On this DUF3809 domain-containing protein from Deinococcus, the binder covers an exposed strand edge, a largely hydrophobic helix face and the loops beside them. The binder is a 64-residue miniprotein with a short strand and two helices.

Target sequence: MILDARQSFTLAYPGPYAQSLAFVQDPAVALAQVRFLRGLQADAQGVRGELVVTVPILGEVDLPFVSRLQLTADGAALVPQQLAGERAWVEVSGQARAGEDGTLHFDFEFRAHLAVPEAEGWGGAAFEKMVGAAAGRTLERVARELPDSVARAIPAV

Starting binder: DLKRKSAAEYLDAMHIDYMKINREFMRKLKKAIKEGSKKKIKEAIEEWKKKMKELLIKFEIIPQ

Predicted structure:
């Protein structure tokens, strides 16, 4: 099962262009306030971590991801890597750029891969549909938090 | 390197509970049909609906 959510947004950056460029090129800073991303690490291999969903009764549920970081002249991109052997994981794709007009432009896509157990017997065929609907809503909700979460890492005016 | 509950483990736990609810429903429904009890058929369906709602709440963050 594959589920997609995408978020594109623009934020104001109240500092000079050079600082805004450094911001979007450093995911350890730009994504530091995104609470649903945990264990975020950036190094020569790229950016890795976990997309985390809190379930009130069951606690926290993790989807691992690994993406390569590509720096561009005006920003950065996250290029997802496939996680071999994982039954559940997420692709985190992103593009970010700094505009000389004091704006930041972001385009993120989350693609969840879920190996749902094949159900047998009465009602078994409905399990995957139920999971898809619930997981799809959750992924979209998490993606919608991203503009405000990134904005929290931007310096105040 | 902390081990966390993965989404795969979450799905497996949900699947186990889902199949238990369905197996119990079918057992009660088959018994109610054999006894010819329309009341017990209705009760089995309502119990299944209740348990399924409880499952959805248990495995979702917030009900819609």
């Amino acid at each position: 099962m594959i589920l997609d959510a995408r978020q594109s947004f623009t934020l104001a950056y109240p500092g000079p262009y050079a600082q805004s460029l450094a911001f979007v090129q450093d995911p350890a800073v730009a994504l530091a306030q995104v609470r649903f991303l945990r264990g975020l690490q950036a190094d020569a291999q790229g950016v890795r971590g976990e997309l985390v969903v809190t379930v009130p009764i069951l606690g926290e549920v993790d989807l691992p991801f690994v993406s390569r970081l590509q720096l561009t002249a005006d920003g950065a991109a996250l290029v997802p890597q496939q996680l071999a052997g994982e039954r559940a994981w997420v692709e985190v794709s992103g593009q970010a750029r700094a505009g000389e007009d004091g704006t930041l432009h972001f385009d993120f896509e989350f693609r969840a891969h879920l190996a749902v157990p094949e159900a047998e017997g009465w009602g078994g065929a409905a399990f995957e549909k139920m999971v898809g609907a619930a997981a799809g809503r959750t992924l979209e909700r998490v993606a919608r938090e991203l503009p405000d979460s990134v904005a929290r890492a931007i310096p105040a005016v | 390197d902390l081990k966390r509950k993965s989404a795969a483990e979450y799905l497996d736990a949900m699947h186990i509970d889902y199949m238990k609810i369905n197996r119990e429903f079918m057992r009660k429904l088959k018994k109610a049909i054999k006894e010819g009890s329309k009341k017990k058929i209705k009760e089995a369906i309502e119990e299944w609906k209740k348990k399924m709602k409880e499952l959805l709440i248990k495995f979702e963050i917030i009900p819609q």

Every structure here is a computed model, and every effect on binding is predicted from such models rather than measured. Each round makes substitutions in the current lead, the best binder so far.

Problem 1. Estimate whether changing methionine 14 to isoleucine and phenylalanine 59 to tyrosine improves, impairs or maintains binding.

Solution. It likely impairs binding. In the starting binder, Met14 rests on target Phe127, and Phe59 on target Leu58. A branched side chain or an added hydroxyl may suit these greasy contacts less well, but the variant cannot be placed reliably.

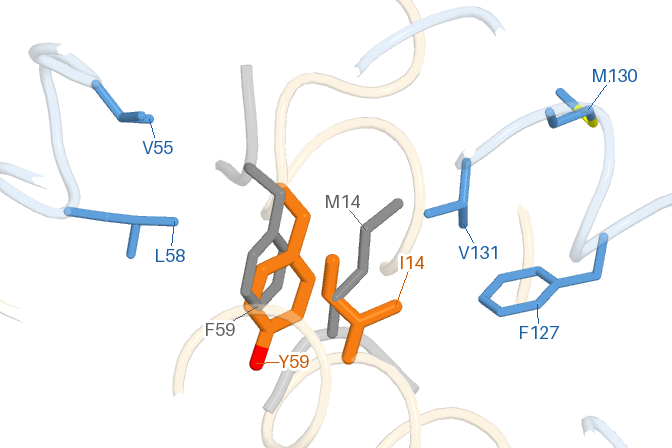
Methionine 14 to isoleucine and phenylalanine 59 to tyrosine, with old side chains gray, new ones orange and target residues, including Leu58 and Phe127, blue. Each close-up shows one of several predicted models, with close polar atoms joined by dashes; the description keeps to bonds found in a majority of the models.

Problem 2. What's the likely effect of lysine 5 to leucine with isoleucine 61 to phenylalanine?

Solution. Likely a loss in binding. Binder Lys5 pairs its backbone with target Asp62, while binder Ile61 has no lasting contact. The variant's position is uncertain, leaving the loss unexplained.

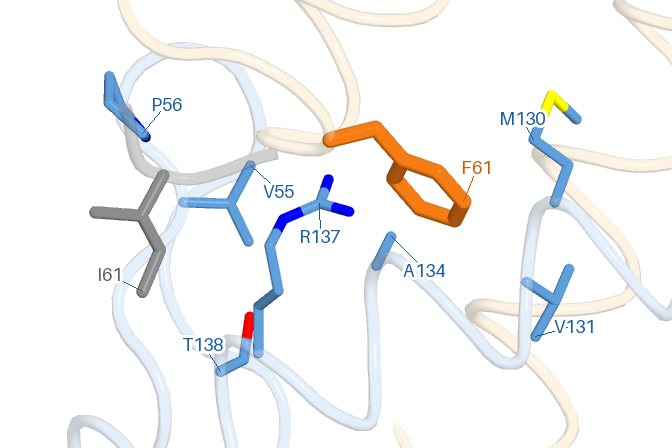
Isoleucine 61 to phenylalanine, overlaid on the earlier pose near target Met130, Ala134 and Arg137.

Problem 3. Explain briefly how serine 6 to aspartate with isoleucine 61 to phenylalanine changes binding.

Solution. It erodes predicted binding, and no dependable pose emerges. Binder Ser6 grazes target Val61 and Asp62, so aspartate might meet charge repulsion. Phenylalanine 61, shared with the previous loss, is also suspect.

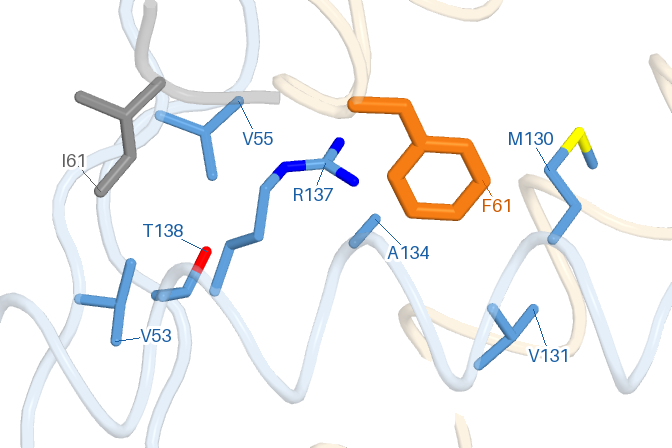
Isoleucine 61 to phenylalanine, overlaid on the earlier pose near target Val53, Val55 and Met130.

Problem 4. If tyrosine 10 to leucine and asparagine 22 to arginine were the only differences from the current lead, would binding remain the same?

Solution. No, it is predicted to fall sharply. Binder Tyr10 covers target Val55, Leu58 and Val61, and binder Asn22 hydrogen-bonds to the backbone of target Trp122. Leucine offers less surface and arginine needs more room, though neither explanation can be checked without a reliable pose.

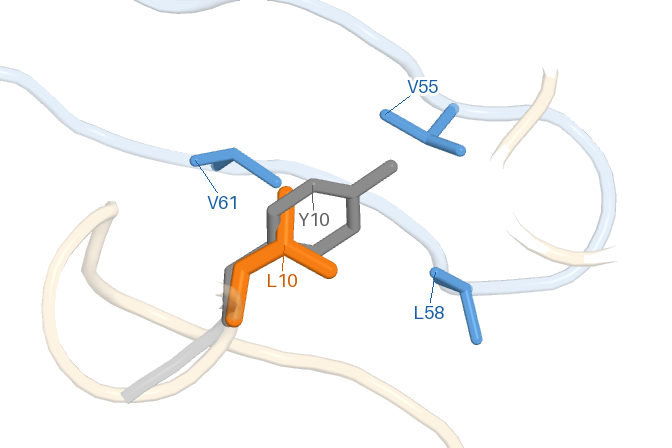
Tyrosine 10 to leucine beside target Val55, Leu58 and Val61.

Problem 5. Statement: phenylalanine 59 to glutamine with glutamate 60 to glycine would impair recognition of the target. True?

Solution. True, predicted recognition suffers greatly. Binder Phe59 lies against target Leu58, whereas binder Glu60 only skims the surface. Trading the ring for a polar amide plausibly costs hydrophobic contact, but the variant's placement is unresolved.

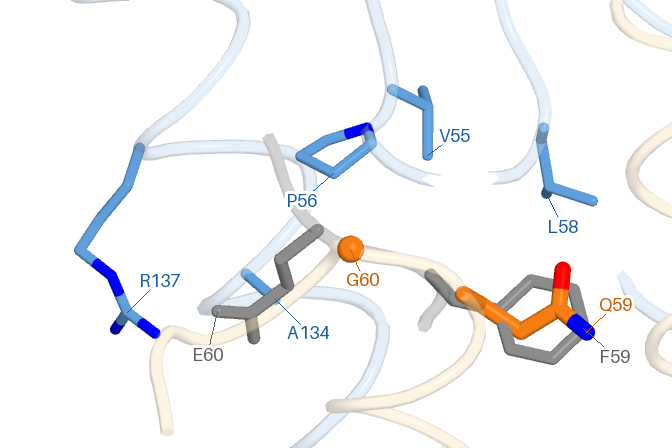
Phenylalanine 59 to glutamine and glutamate 60 to glycine near target Val55, Leu58 and Arg137.

Problem 6. Could you say whether lysine 5 to isoleucine with leucine 55 to phenylalanine is favourable for binding?

Solution. Yes, the prediction is favourable, and this variant becomes the current lead. Binder Ile5 keeps the backbone pairing with target Asp62, extends it to target Glu60 and leans on target Val61. Binder Leu2 also settles against that strand, while Phe55 brushes target Met130. Isoleucine's preference for strands may help, though neither substitution is tested alone.

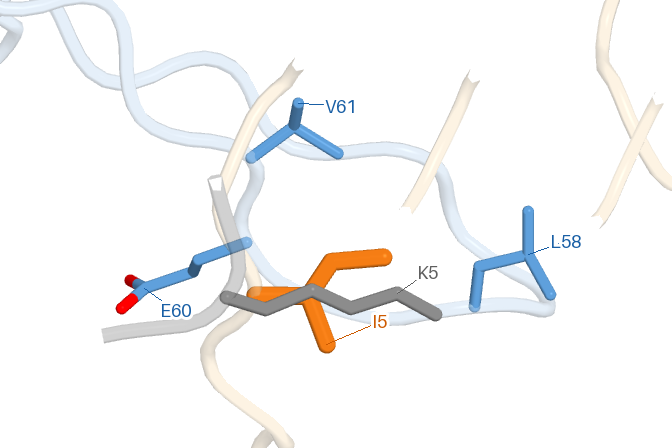
Lysine 5 to isoleucine beside target Leu58, Glu60 and Val61.

Problem 7. Estimate whether histidine 15 to tryptophan with tryptophan 48 to valine improves, impairs or maintains binding.

Solution. It likely impairs binding severely. Binder Trp15 still meets target Pro117 and Phe127, but lacks histidine's contact with target Ala119 and hydrogen bond to the Glu118 backbone. Target Trp122 loses both its contact with binder position 48 and its hydrogen bond from binder Asn22. Either site could account for the drop.

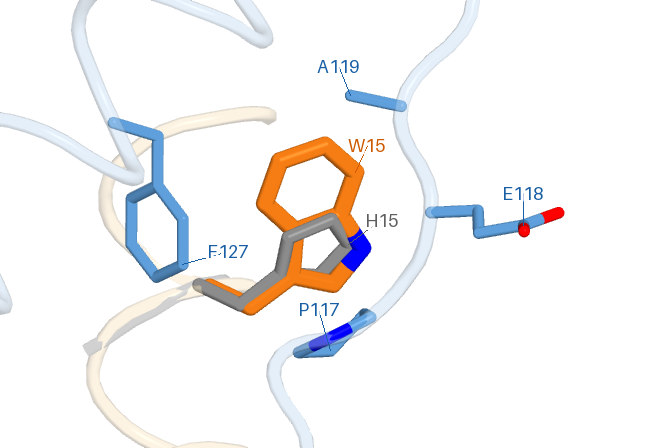
Histidine 15 to tryptophan among target Pro117, Glu118, Ala119 and Phe127.

Problem 8. What's the likely effect of isoleucine 5 to asparagine with methionine 52 to valine?

Solution. Likely a large loss. Binder Asn5 retains the strand pairing and bonds to the backbone of target Leu58, but gives up packing against target Val61. Binder position 52 has no stable target contact either way, so any effect there is probably through the fold.

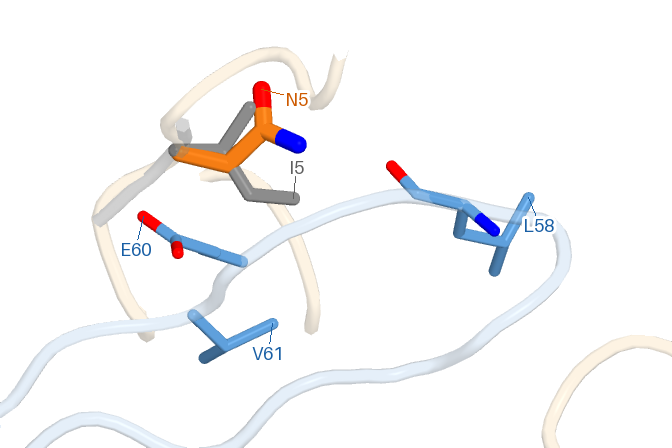
Isoleucine 5 to asparagine beside target Leu58, Glu60 and Val61.

Problem 9. Explain briefly how arginine 4 to alanine with tyrosine 18 to glutamine changes binding.

Solution. It greatly erodes modelled binding. Alanine forfeits arginine's salt bridges to target Glu50 and Asp62. Glutamine still touches target Phe127, but loses tyrosine's packing against target Gly123 and Met130 and its hydrogen bond to the Gly123 backbone. Both losses may contribute.

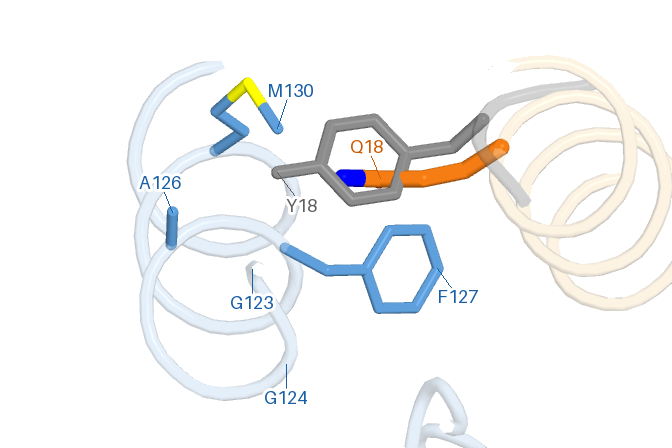
Tyrosine 18 to glutamine near target Gly123, Phe127 and Met130.

Problem 10. If isoleucine 5 to asparagine and serine 6 to tyrosine were the only differences from the current lead, would binding remain the same?

Solution. No, a steep decrease is expected. Binder Asn5 abandons target Glu60, Val61 and Asp62 for hydrogen bonds to target Glu86 and Ala88, and binder Tyr6 makes only glancing contact. Binder Leu2 and Lys3 also lose their hold, suggesting that the strand pairing has come apart.

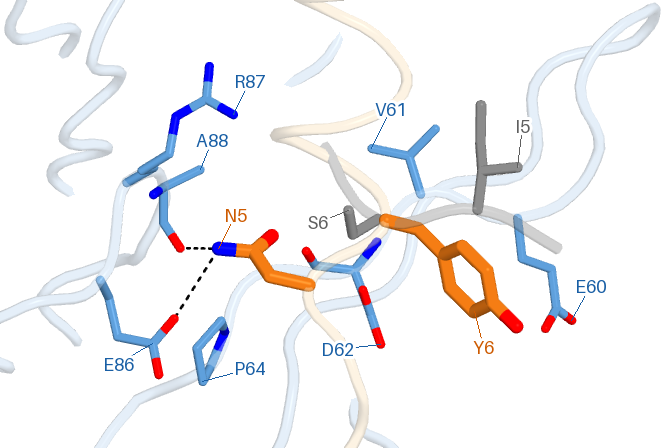
Isoleucine 5 to asparagine and serine 6 to tyrosine, with the old binder overlaid on the new pose, near target Asp62, Glu86 and Ala88.

Problem 11. Statement: tyrosine 18 to serine with phenylalanine 59 to tyrosine would impair recognition. True?

Solution. True, computed recognition is far poorer, with no trustworthy pose. Serine is probably too small to span target Gly123, Phe127 and Met130 as binder Tyr18 does. That agrees with round 9, although tyrosine 59 also features in an earlier loss.

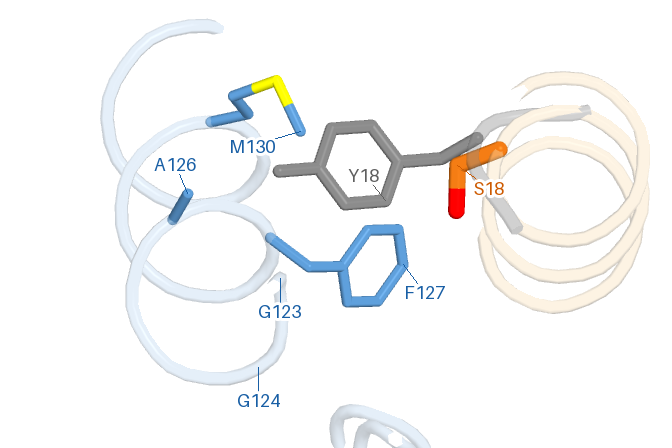
Tyrosine 18 to serine near target Gly123, Phe127 and Met130.

Problem 12. Could you say whether alanine 8 to isoleucine with phenylalanine 25 to methionine is favourable for binding?

Solution. No, it is predicted to be highly unfavourable. Binder Ile8 keeps contact with target Arg87 and adds Ala88, while binder Met25 still reaches target Trp122. These local contacts do not explain the drop. Farther away, binder Lys58 leaves target Leu58, and binder Ile61 loses a backbone hydrogen bond to target Arg137.

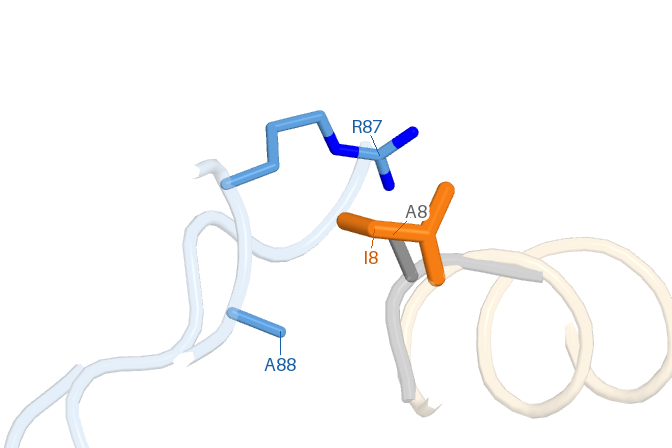
Alanine 8 to isoleucine beside target Arg87 and Ala88.

Problem 13. Estimate whether histidine 15 to isoleucine with methionine 26 to serine improves, impairs or maintains binding.

Solution. It likely impairs binding. Binder Ile15 preserves histidine's packing, though not its hydrogen bond. The short Ser26 no longer reaches target Trp122, which also loses its hydrogen bond from binder Asn22. A looser grip on that tryptophan is a plausible cause.

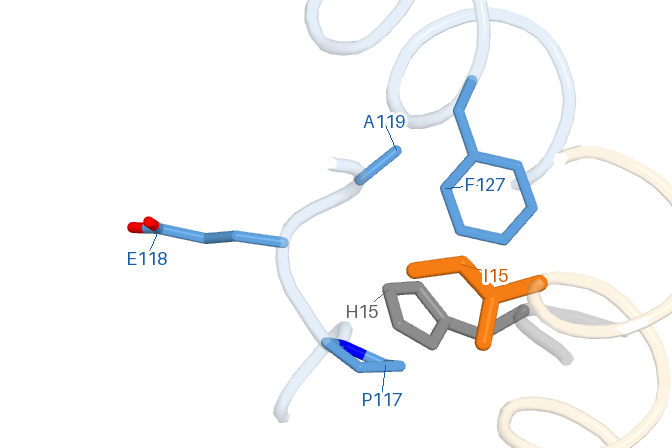
Histidine 15 to isoleucine among target Pro117, Glu118, Ala119 and Phe127.

Problem 14. What's the likely effect of methionine 26 to serine with isoleucine 57 to threonine?

Solution. Likely a loss in binding. Binder position 57 only grazes the target's own Ile57, before and after, whereas binder position 26 again loses target Trp122. The repetition points toward serine 26 without isolating it.

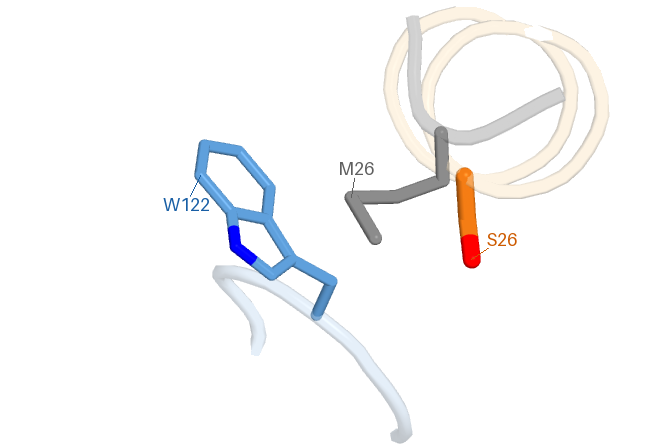
Methionine 26 to serine beside target Trp122.

Problem 15. Explain briefly how leucine 2 to lysine with methionine 19 to aspartate changes binding.

Solution. It weakens predicted binding. Binder Lys2 keeps contact with target Glu60 but not Gly59. Binder Asp19 hydrogen-bonds to the backbone of target Glu120, yet puts a negative charge beside that acidic residue. Repulsion and the loss of binder Asn22's bond to target Trp122 may outweigh a new salt bridge from binder Arg23 to target Glu120.

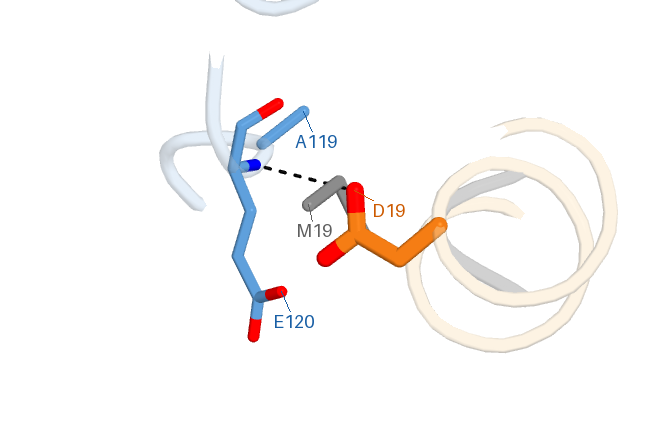
Methionine 19 to aspartate beside target Ala119 and Glu120.

Problem 16. If histidine 15 to valine and glutamate 60 to glycine were the only differences from the current lead, would binding remain the same?

Solution. No, it is predicted to rise sharply, and this variant becomes the current lead. Binder Val15 fits against the nonpolar target residues Pro117, Ala119 and Phe127 without histidine's hydrogen bond, while binder Gly60 sheds most of glutamate's contacts. Elsewhere, binder Leu11 trades target Leu114 for Pro117, binder Tyr18 trades target Met130 for Ala119, and binder Phe55 settles on Met130. The overall fit may be better, but the contacts do not clearly explain so large a gain. Glycine 60's presence here suggests that glutamine 59 is the liability in round 5.

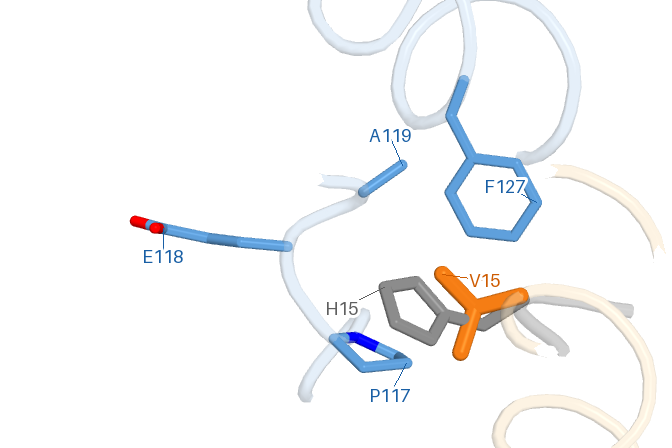
Histidine 15 to valine among target Pro117, Glu118, Ala119 and Phe127.

Problem 17. Statement: isoleucine 5 to tyrosine with leucine 11 to tyrosine would impair recognition. True?

Solution. True, modelled recognition is much weaker. Binder Tyr5 keeps the strand pairing but lies on target Leu58 instead of Val61. Binder Tyr11 gains target Val116 and Phe127 but loses Pro117, and binder Val15 and Tyr18 lose target Ala119. The larger rings may push the binder's first helix away from this loop.

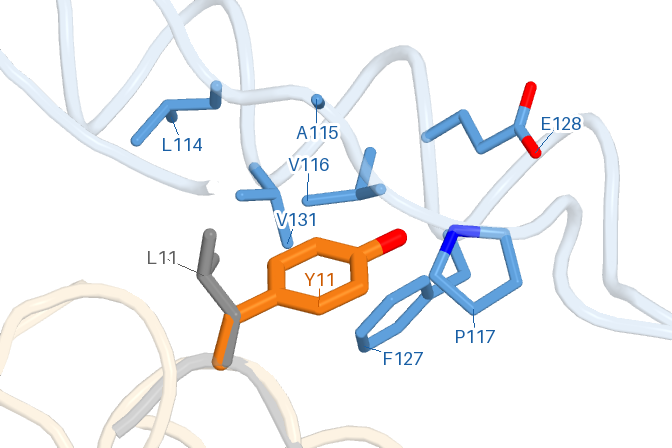
Leucine 11 to tyrosine near target Val116, Pro117, Phe127 and Val131.

Problem 18. Could you say whether asparagine 22 to arginine with tryptophan 48 to glycine is favourable for binding?

Solution. No, the prediction is strongly unfavourable. Binder Arg22 preserves the contacts with target Trp122 and adds a hydrogen bond to the target's Glu120 backbone. Glycine removes the ring that meets Trp122 and may destabilize the binder's second helix, making it the likelier cause, in keeping with round 7.

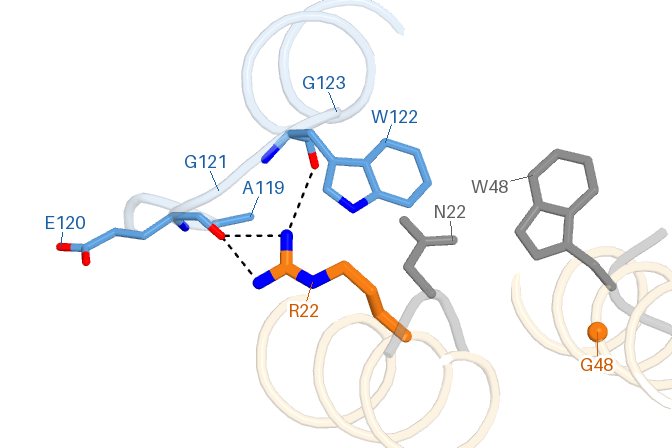
Asparagine 22 to arginine and tryptophan 48 to glycine around target Glu120 and Trp122.

The best design overall comes from round 16 and is predicted to bind far better than the start. It carries lysine 5 to isoleucine, histidine 15 to valine, leucine 55 to phenylalanine and glutamate 60 to glycine.

Final binder: DLKRISAAEYLDAMVIDYMKINREFMRKLKKAIKEGSKKKIKEAIEEWKKKMKEFLIKFGIIPQ

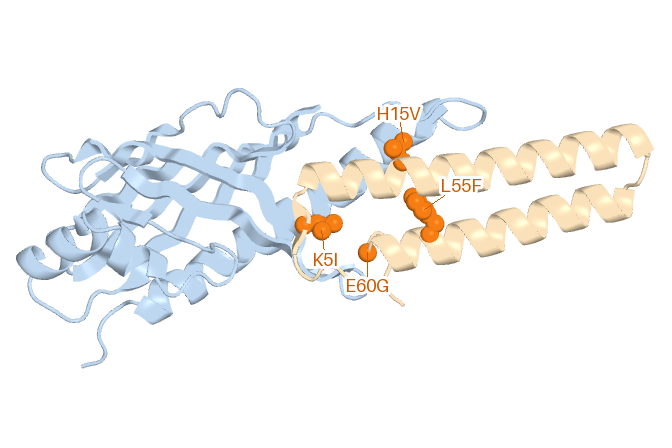
The final complex, with the target pale blue, the binder pale orange and side chains that differ from the start as orange spheres.

Because substitutions come in pairs, preferences at single positions are inferences. Along the target's strand edge, the predictions favor backbone pairing with Glu60 and Asp62, a branched hydrophobic residue at binder position 5 over target Val61, and binder Arg4 facing target Glu50 and Asp62. Binder Tyr10 and Phe59 supply aromatic cover for target Leu58.

Around target Pro117 and Phe127, they favor moderately sized nonpolar side chains, namely binder Leu11, Met14 and Val15, beside the ring and hydroxyl of Tyr18. Target Trp122 is best enclosed by the binder's large hydrophobic Phe25, Met26 and Trp48, with Asn22 bonding to its backbone. Binder Phe55, over target Met130, and Gly60 each accompany a gain.

The predictions argue against shrinking binder positions 18, 26 or 48, placing polar side chains at 5 or 59, adding bulk at 11, and setting a negative charge beside target Glu120.